Side-chain changes in a minibinder against a Strongyloidea nuclear receptor domain

The surface covered by this binder was a largely helical patch of an NR LBD (nuclear receptor ligand-binding domain) protein from Strongyloidea. Phenylalanines and prolines formed its nonpolar middle, with polar and charged side chains around the rim.

Target sequence: MTSEHVVNLLEKEYQAIQMFVSSMPHIDEISENDIPKLLSRTVFAIMAVRHCYRMAETELVFECGSRVPLTGLPPPFVAFFRRVVEKAPAFKTVVDWEPQSYCALQAMQFFSGNTDSNLLDLHSKAAADHVQSKIVNALKDHCSTAQPNKLARIVEQVGI

Starting binder, 92 residues: SFKELLEELIDDDDDDDVLRGYLKNIIKTLKEIKKTSKNPKEFYSKAIDYLASLFEELVEENEDDDDDDDGEDEVFYLIFIAIRAVKELLSK

Structure prediction before any mutation:
Amino acid sequence: MTSEHVVNLLEKEYQAIQMFVSSMPHIDEISENDIPKLLSRTVFAIMAVRHCYRMAETELVFECGSRVPLTGLPPPFVAFFRRVVEKAPAFKTVVDWEPQSYCALQAMQFFSGNTDSNLLDLHSKAAADHVQSKIVNALKDHCSTAQPNKLARIVEQVGI
Amino acid sequence: SFKELLEELIDDDDDDDVLRGYLKNIIKTLKEIKKTSKNPKEFYSKAIDYLASLFEELVEENEDDDDDDDGEDEVFYLIFIAIRAVKELLSK
């Protein structure tokens, strides 16, 4: 598999992430100017969740089913995805991987770009905090038992 | 579109955004590599080597992993945009 083909796979995944973000409930409460800012700070974290979900042993698995070992990645990406490969086994044992958890984790990554930043306008910041709170409560309800500890462990394992 | 993003980043507007400053310099360097390359394969190889060296250096400089607030995700975004720029320059 060529390096150029792997770049195409990553571009398709980025486009899928853009579509996911644009379809999230309450995303219209975020300013159009703030969405690209949040994406630029969170795209790798979202990709990490997606690849932890799909990963087969030590290979990245893309939505089309293509398997790419670390040695098949363009060199600039290797360090980033090596950490994903290293953390995925522990992460997989913690998350139940139902659709709600998968979607909630990606959404949590996206809105985590709001932390320690004053680049969002006041309305977008308040809306992002509100939506993130709703996502945390939904994930807590889904986990049912030790939600605060389980949720924190999930977030820690992805490397946020 | 990505082509519009590249044109906006290349604009000569003053911008205090550190990320945008890095992107402008990277795109400028990639264009110079293209000018001095014999063919598309040589350009791609030189561009990837340049980016690998640059981002290895940037990762080392941002090795302040003392809290949850790091620049690693922004470095990844820089790499991703830079490689897309390589593809765009190849298509010309």

The binder's fourth helix lay across target Phe44, Phe77 and Phe80, reaching target Arg41 and Arg83 at one end and Asn8 and Glu11 at the other. Its third helix met target Ser3, Pro75 and Pro76. All structures and outcomes here are model predictions, and experiments might show otherwise. Each design was built from, and compared with, the best one so far, called the reference. Changes always refer to binder residues.

1. Ile48Met, in the third helix, raised predicted affinity greatly. Isoleucine had touched only target Pro75, whereas methionine lay against both Pro75 and Pro76. Binder Leu51 and Ala52 also gained contacts with this proline pair, although binder Arg84 lost its salt bridge to target Glu11. A longer, unbranched side chain probably fitted the rigid proline rings more closely and let its neighbors settle against them. This design became the reference.

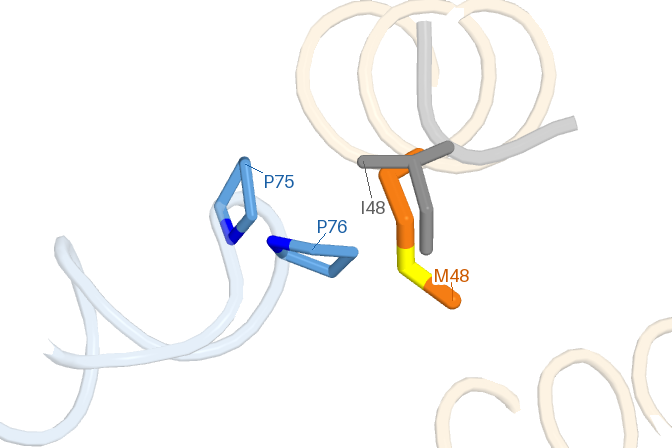
Ile48Met beside target Pro75 and Pro76, with the old side chain gray, the new one orange and target residues blue. In every panel, a dashed line is a polar contact in that particular model; the discussion ignores those that don't recur across predictions.

2. With Phe80Ile, in the fourth helix, computed binding stayed about level. The phenylalanine had reached target Leu10, Glu11, Tyr14, Met47 and Phe77, of which isoleucine retained Tyr14 and Phe77. A smaller nonpolar group against these aromatic residues was apparently enough, so fewer contacts need not mean a poorer design. The reference kept phenylalanine.

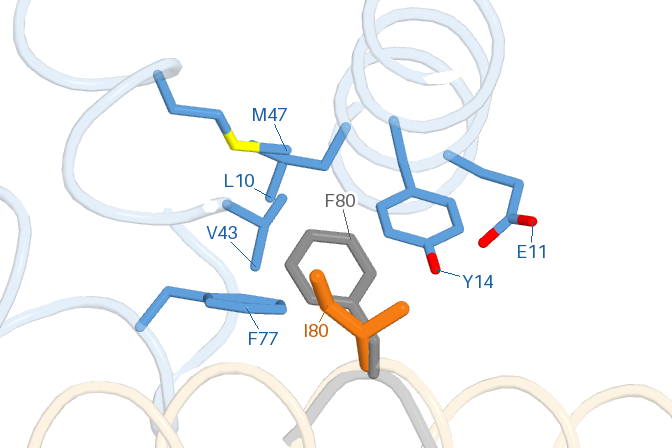
Phe80Ile among target Leu10, Glu11, Tyr14, Met47 and Phe77.

3. Leu5Tyr + Leu51Phe made the binder far less likely to bind, by the model. Binder Leu5, in the first helix, had only grazed target Tyr14 and Pro36, while Leu51, in the third, had rested on target Pro76. The new design could not be placed reliably on the target. Either larger ring might have crowded the interface or the binder's own core, and neither was kept.

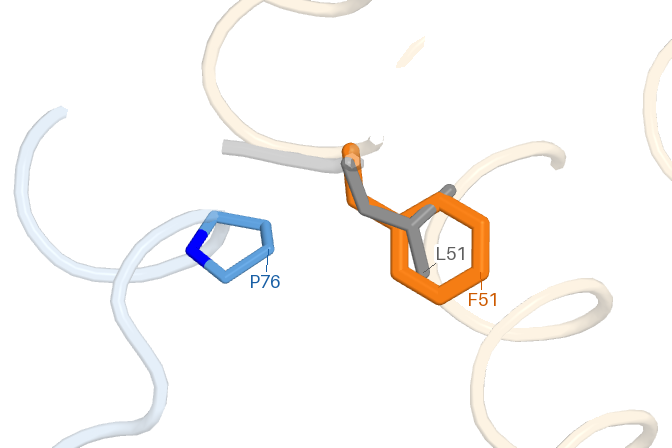
Leu51Phe next to target Pro76.

4. Predicted affinity fell steeply with Phe80Tyr. The ring still met target Glu11, Tyr14 and Phe77 and gained Phe44, but it left Leu10 and Met47. Binder Val75 and Ile79 also lost touch with target Phe80, and the return of binder Arg84's salt bridge did not compensate. Since isoleucine had been tolerated here, the likely problem was fitting an added polar hydroxyl into a mostly nonpolar site. The change was dropped.

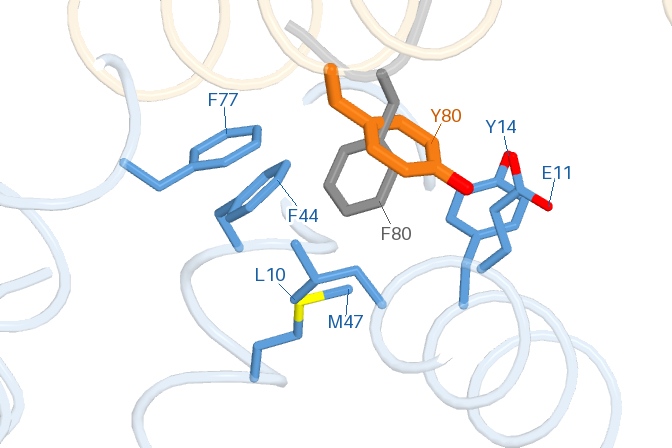
Phe80Tyr with target Leu10, Glu11, Tyr14, Phe44, Met47 and Phe77.

5. The design carrying Leu9Ile + Tyr44Arg was far inferior by the score. Binder Tyr44, in the third helix, had lain against target Ser3 and Glu4 and hydrogen bonded to Ser3, whereas Leu9, in the first, only brushed target Ser40. No dependable complex emerged. Trading a flat interface ring for a flexible, charged chain is the more obvious suspect, but the changes were not tested apart. The reference stood.

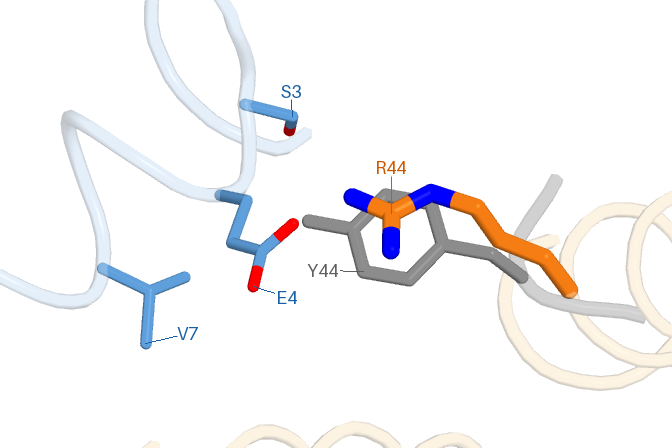
Tyr44Arg near target Ser3, Glu4 and Val7.

6. Computed binding went up with Asp73Asn + Glu88Arg, both in the fourth helix. Asparagine preserved the aspartate's contact with target Arg41 and added target Phe44, while binder Phe80 lost contact with target Tyr14. Position 88 had no lasting contact with the target before or after. A neutral amide may sit more comfortably beside an aromatic ring than a carboxylate does, though both changes also made a very acidic binder less negative. They entered the reference together.

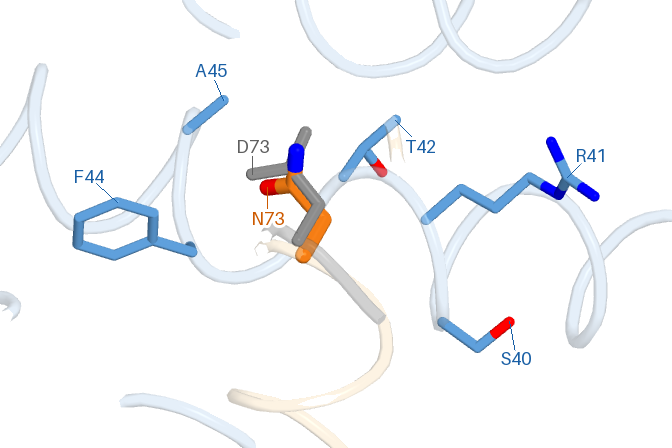
Asp73Asn alongside target Ser40, Arg41, Phe44 and Ala45.

7. Ile83Ser, in the fourth helix, made the binder more likely to bind, by the model. Isoleucine had touched target Val7 and Phe77, and serine reached only Phe77 in this structure. Elsewhere, binder Tyr44 gained a hydrogen bond to the backbone of target Ser3, and binder Phe55 met target Ala79 and Phe80, although binder Ile79 lost the latter. Removing bulk may have let the third helix seat more closely. Serine was carried forward.

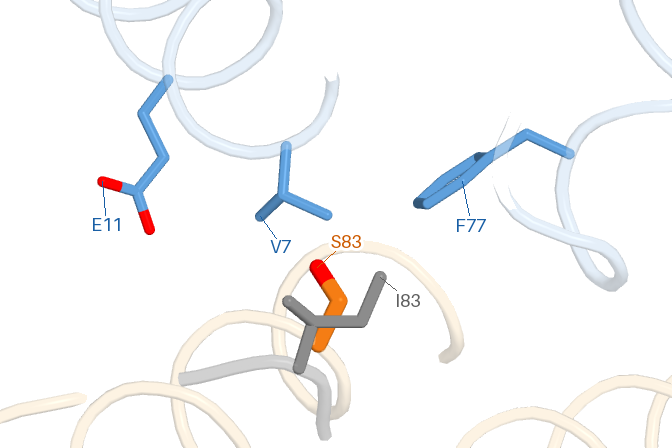
Ile83Ser facing target Val7, Glu11 and Phe77.

8. After Phe76Ile + Ile79Trp, computed binding went down sharply. These fourth-helix positions covered the middle of the patch, with binder Phe76 among target Val43, Phe44, Met47, Phe77, Phe80 and Phe81, and binder Ile79 against target Pro76 and Phe77. The model found no convincing arrangement for the altered binder. Shrinking one side chain could have left a hollow, and enlarging the other could have caused a clash. Both changes were discarded.

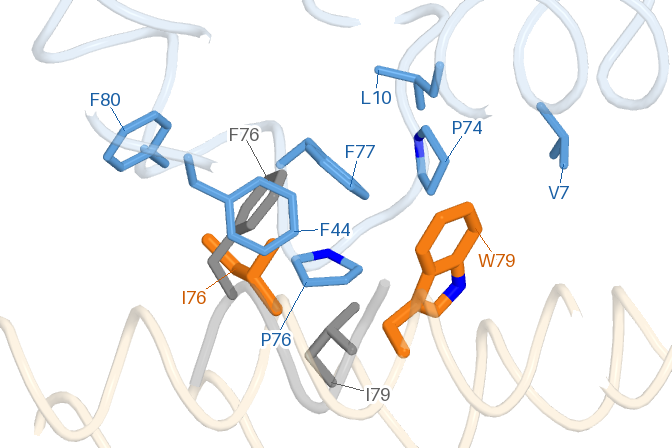
Phe76Ile + Ile79Trp amid target Phe44, Pro76, Phe77 and Phe80.

9. Val75Met + Phe80Leu + Ser83Asn, all in the fourth helix, brought a large fall in predicted affinity. Methionine touched target Phe80, as valine had. Leucine kept target Tyr14 and Phe77 but exchanged Leu10 and Glu11 for Val43, and asparagine added target Val7. Meanwhile, binder Tyr44 lost its hydrogen bonds to the backbone of target Ser3 and Glu4. Renewed bulk at position 83 might have reversed the seating suggested by design 7, but no single change could be blamed. None was retained.

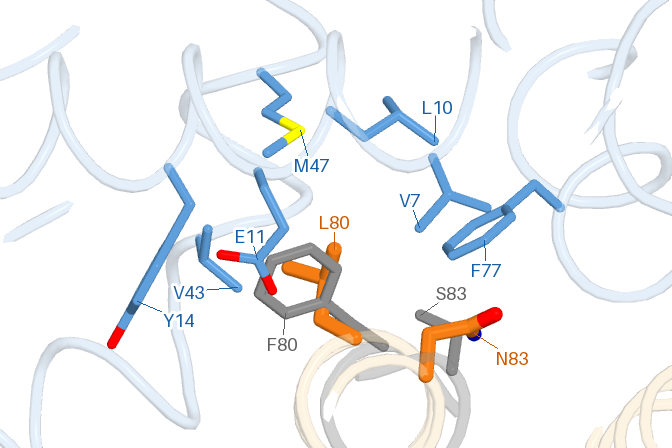
Phe80Leu + Ser83Asn with target Val7, Leu10, Glu11, Tyr14, Val43 and Phe77.

10. Asp16Thr + Glu72Leu + Leu90His came out about even by the score. In the fourth helix, leucine at 72 gave up a salt bridge to target Arg83 but lay against that residue and still met target Phe44 and Phe80. Histidine at 90 hydrogen bonded to target Glu4, which the old leucine had scarcely reached. Position 16, in the second helix, formed no persistent contact either way. Gains and losses may have cancelled, and the reference was unchanged.

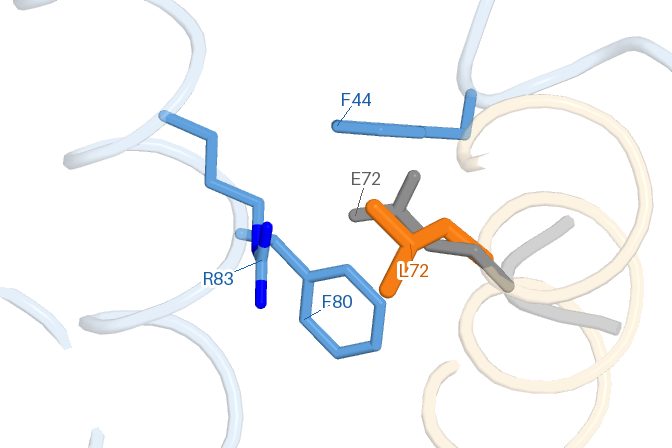
Glu72Leu beside target Phe44, Phe80 and Arg83.

11. Tyr77Phe, in the fourth helix, lowered predicted affinity. With or without its hydroxyl, the ring rested against target Tyr14, Ser40 and Val43. The only contact lost was between binder Glu72 and target Phe44, so the contacts offered little explanation for the decline. Tyrosine stayed.

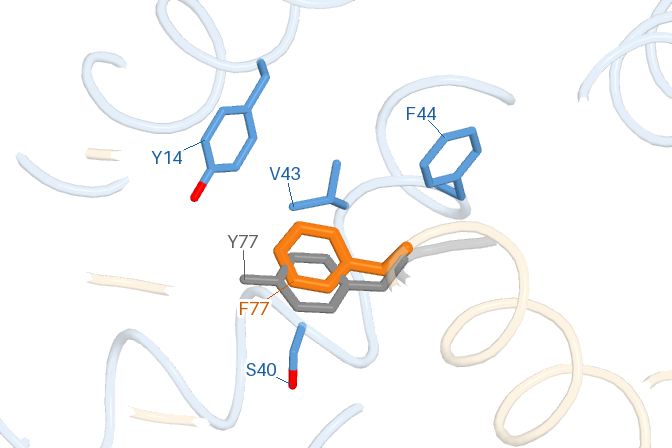
Tyr77Phe among target Tyr14, Ser40, Val43 and Phe44.

12. With Lys87Tyr, the model rated the binder much less likely to bind. This fourth-helix lysine had lain along target Val7, hydrogen bonded to Asn8 and formed a salt bridge with Glu11. The tyrosine design had no trustworthy placement. A stiff, neutral ring presumably could not replace a flexible chain whose positive tip suited this polar, acidic rim. The reference kept lysine.

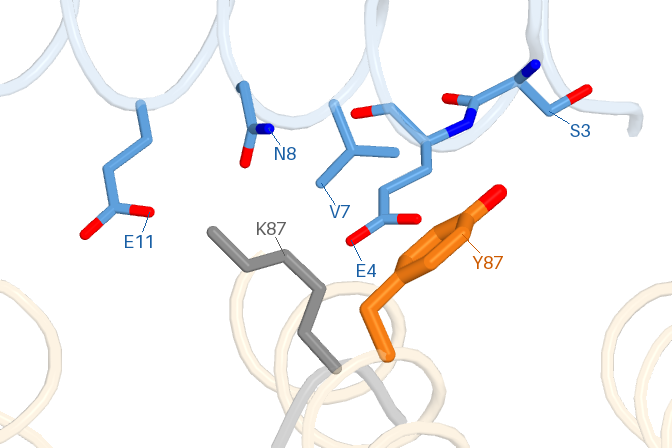
Lys87Tyr near target Val7, Asn8 and Glu11.

13. Leu51Lys sent computed binding far down. The third-helix leucine had covered target Pro76, and with lysine there the binder's position became uncertain. A proline ring offers a charged group no partner, so burying lysine against it would probably be costly. Together with design 3, this suggested a preference for a medium-sized nonpolar side chain, and leucine remained.

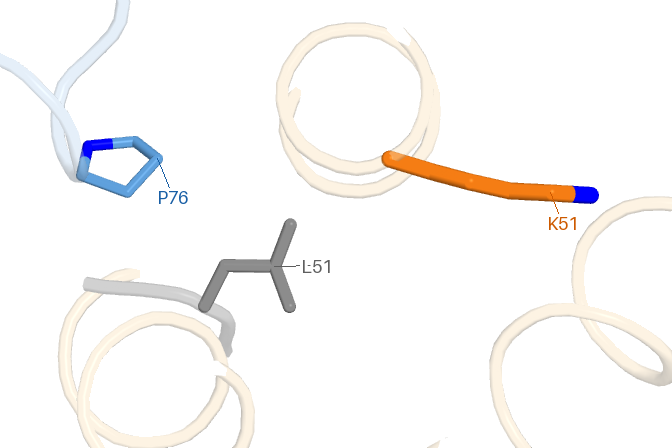
Leu51Lys beside target Pro76, with the variant laid onto the earlier design's pose.

14. Asp70Ala left predicted affinity essentially unchanged. Neither side chain at this fourth-helix position engaged the target consistently, which probably explains the indifference. It also showed that removing a negative charge did not automatically help. The change was not adopted.

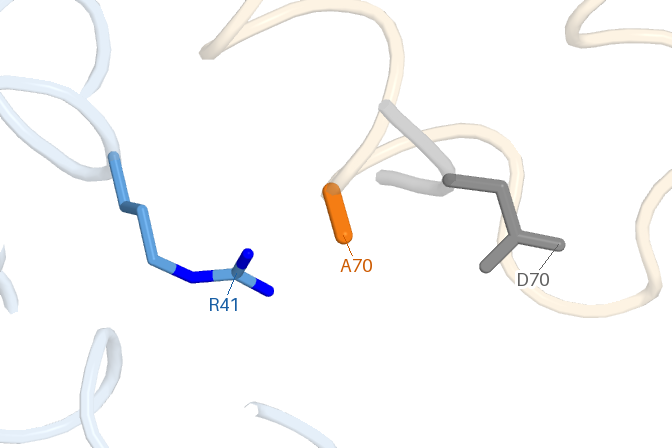
Asp70Ala and target Arg41, with the old binder laid onto the new pose.

15. Tyr44Trp + Phe55Val + Arg84Leu proved superior by the score. In the third helix, tryptophan still hydrogen bonded to target Ser3 and extended over Val7 as well as Ser3 and Glu4, though without tyrosine's backbone hydrogen bonds. Valine met target Pro76 instead of Ala79 and Phe80. In the fourth helix, leucine touched target Glu11, as arginine had. Binder Tyr77 gained a hydrogen bond to target Tyr14, and binder Asn73 and Phe80 gained contact with target Phe44, while Asn73 left target Arg41 and binder Glu72 left the aromatic patch. The broader tryptophan ring may have helped, but the gain belonged to the set, which became the reference.

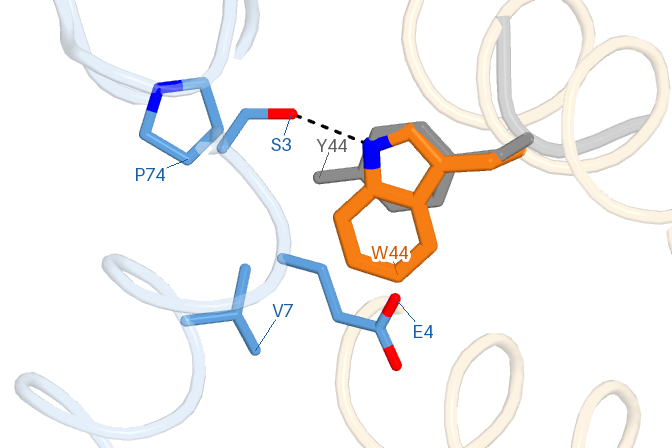
Tyr44Trp with target Ser3, Glu4, Val7 and Pro74.

16. Tyr77Phe, made on this newer reference, had little effect on computed binding. Phenylalanine lost the hydrogen bond to target Tyr14, stayed against Tyr14, Ser40 and Val43, and added target Phe44. The extra aromatic contact may have offset the loss. Comparison with design 11 showed that the same change can fare differently as its surroundings change. Tyrosine was retained.

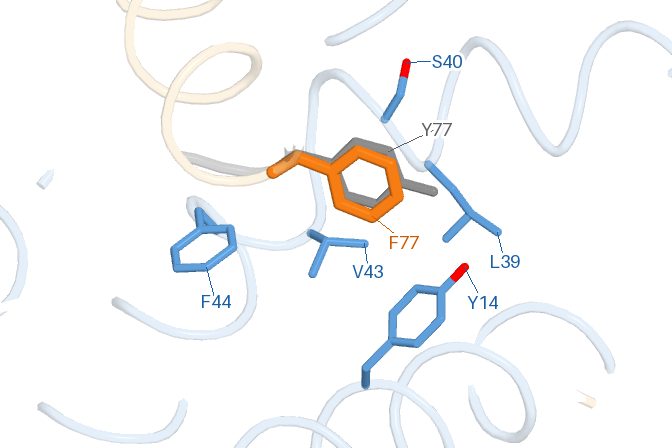
Tyr77Phe alongside target Tyr14, Leu39, Ser40, Val43 and Phe44.

17. With Leu30Ile + Asp70Ala + Phe80Leu, the binder was about as likely to bind as the reference, by the model. Position 30, in the second helix, stayed out of the interface, and alanine at 70 just skimmed target Arg41. Leucine at 80 held target Tyr14, Phe44 and Phe77 but released Leu10 and Glu11. Binder Lys87 added contact with target Asn8, while binder Asp67 came near the similarly charged target Asp116. As in design 2, a smaller nonpolar residue at 80 seemed acceptable, hinting that leucine alone had not caused the fall in design 9. The reference stayed in place.

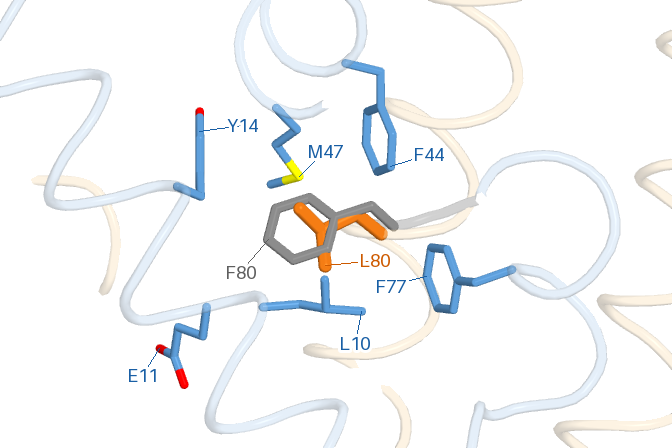
Phe80Leu among target Leu10, Glu11, Tyr14, Phe44 and Phe77.

Design 15 was the best overall, with predicted affinity far above that of the starting binder and a confidently modelled interface. It carried Tyr44Trp + Ile48Met + Phe55Val + Asp73Asn + Ile83Ser + Arg84Leu + Glu88Arg.

Final sequence: SFKELLEELIDDDDDDDVLRGYLKNIIKTLKEIKKTSKNPKEFWSKAMDYLASLVEELVEENEDDDDDDDGENEVFYLIFIASLAVKRLLSK

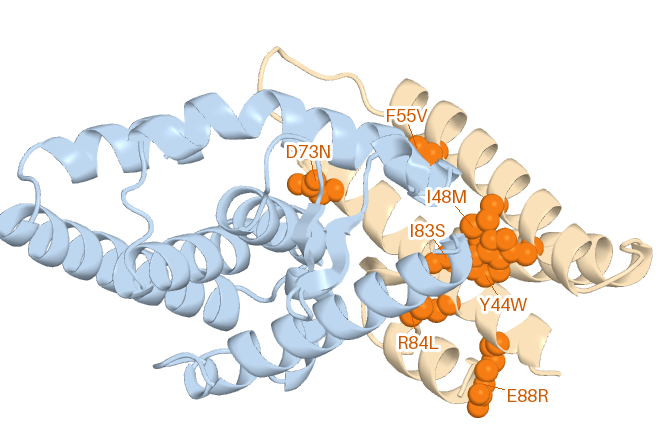
The whole final complex, with the target pale blue, the binder pale orange and side chains that differ from the start as orange spheres.

For this target, the predictions favor two helices with a close-fitting nonpolar face. On the binder's third helix, flexible Met48 and the aliphatic Leu51, Ala52 and Val55 covered the target's Pro75 and Pro76. On the fourth, Phe76, Ile79 and Phe80 covered the target's phenylalanine cluster, with isoleucine or leucine also tolerated at 80 and a small serine preferred at 83. Met48 and Ser83 have the clearest support, since each raised predicted affinity as a single change.

At the rim, the predictions favor an aromatic residue at binder position 44 that can hydrogen bond to target Ser3, and a lysine at 87 for target Asn8 and Glu11. Tyrosine is the safer ring at 77, beside target Tyr14. Neutral Asn73 and nonpolar Leu84 are supported only as parts of combined changes, and the salt bridge from binder Glu72 appeared replaceable. The predictions argue against tyrosine at 80 or 87 and lysine at 51. With less certainty, because these came with other changes, they also discourage arginine at 44, phenylalanine at 51, isoleucine at 76, tryptophan at 79 and asparagine at 83.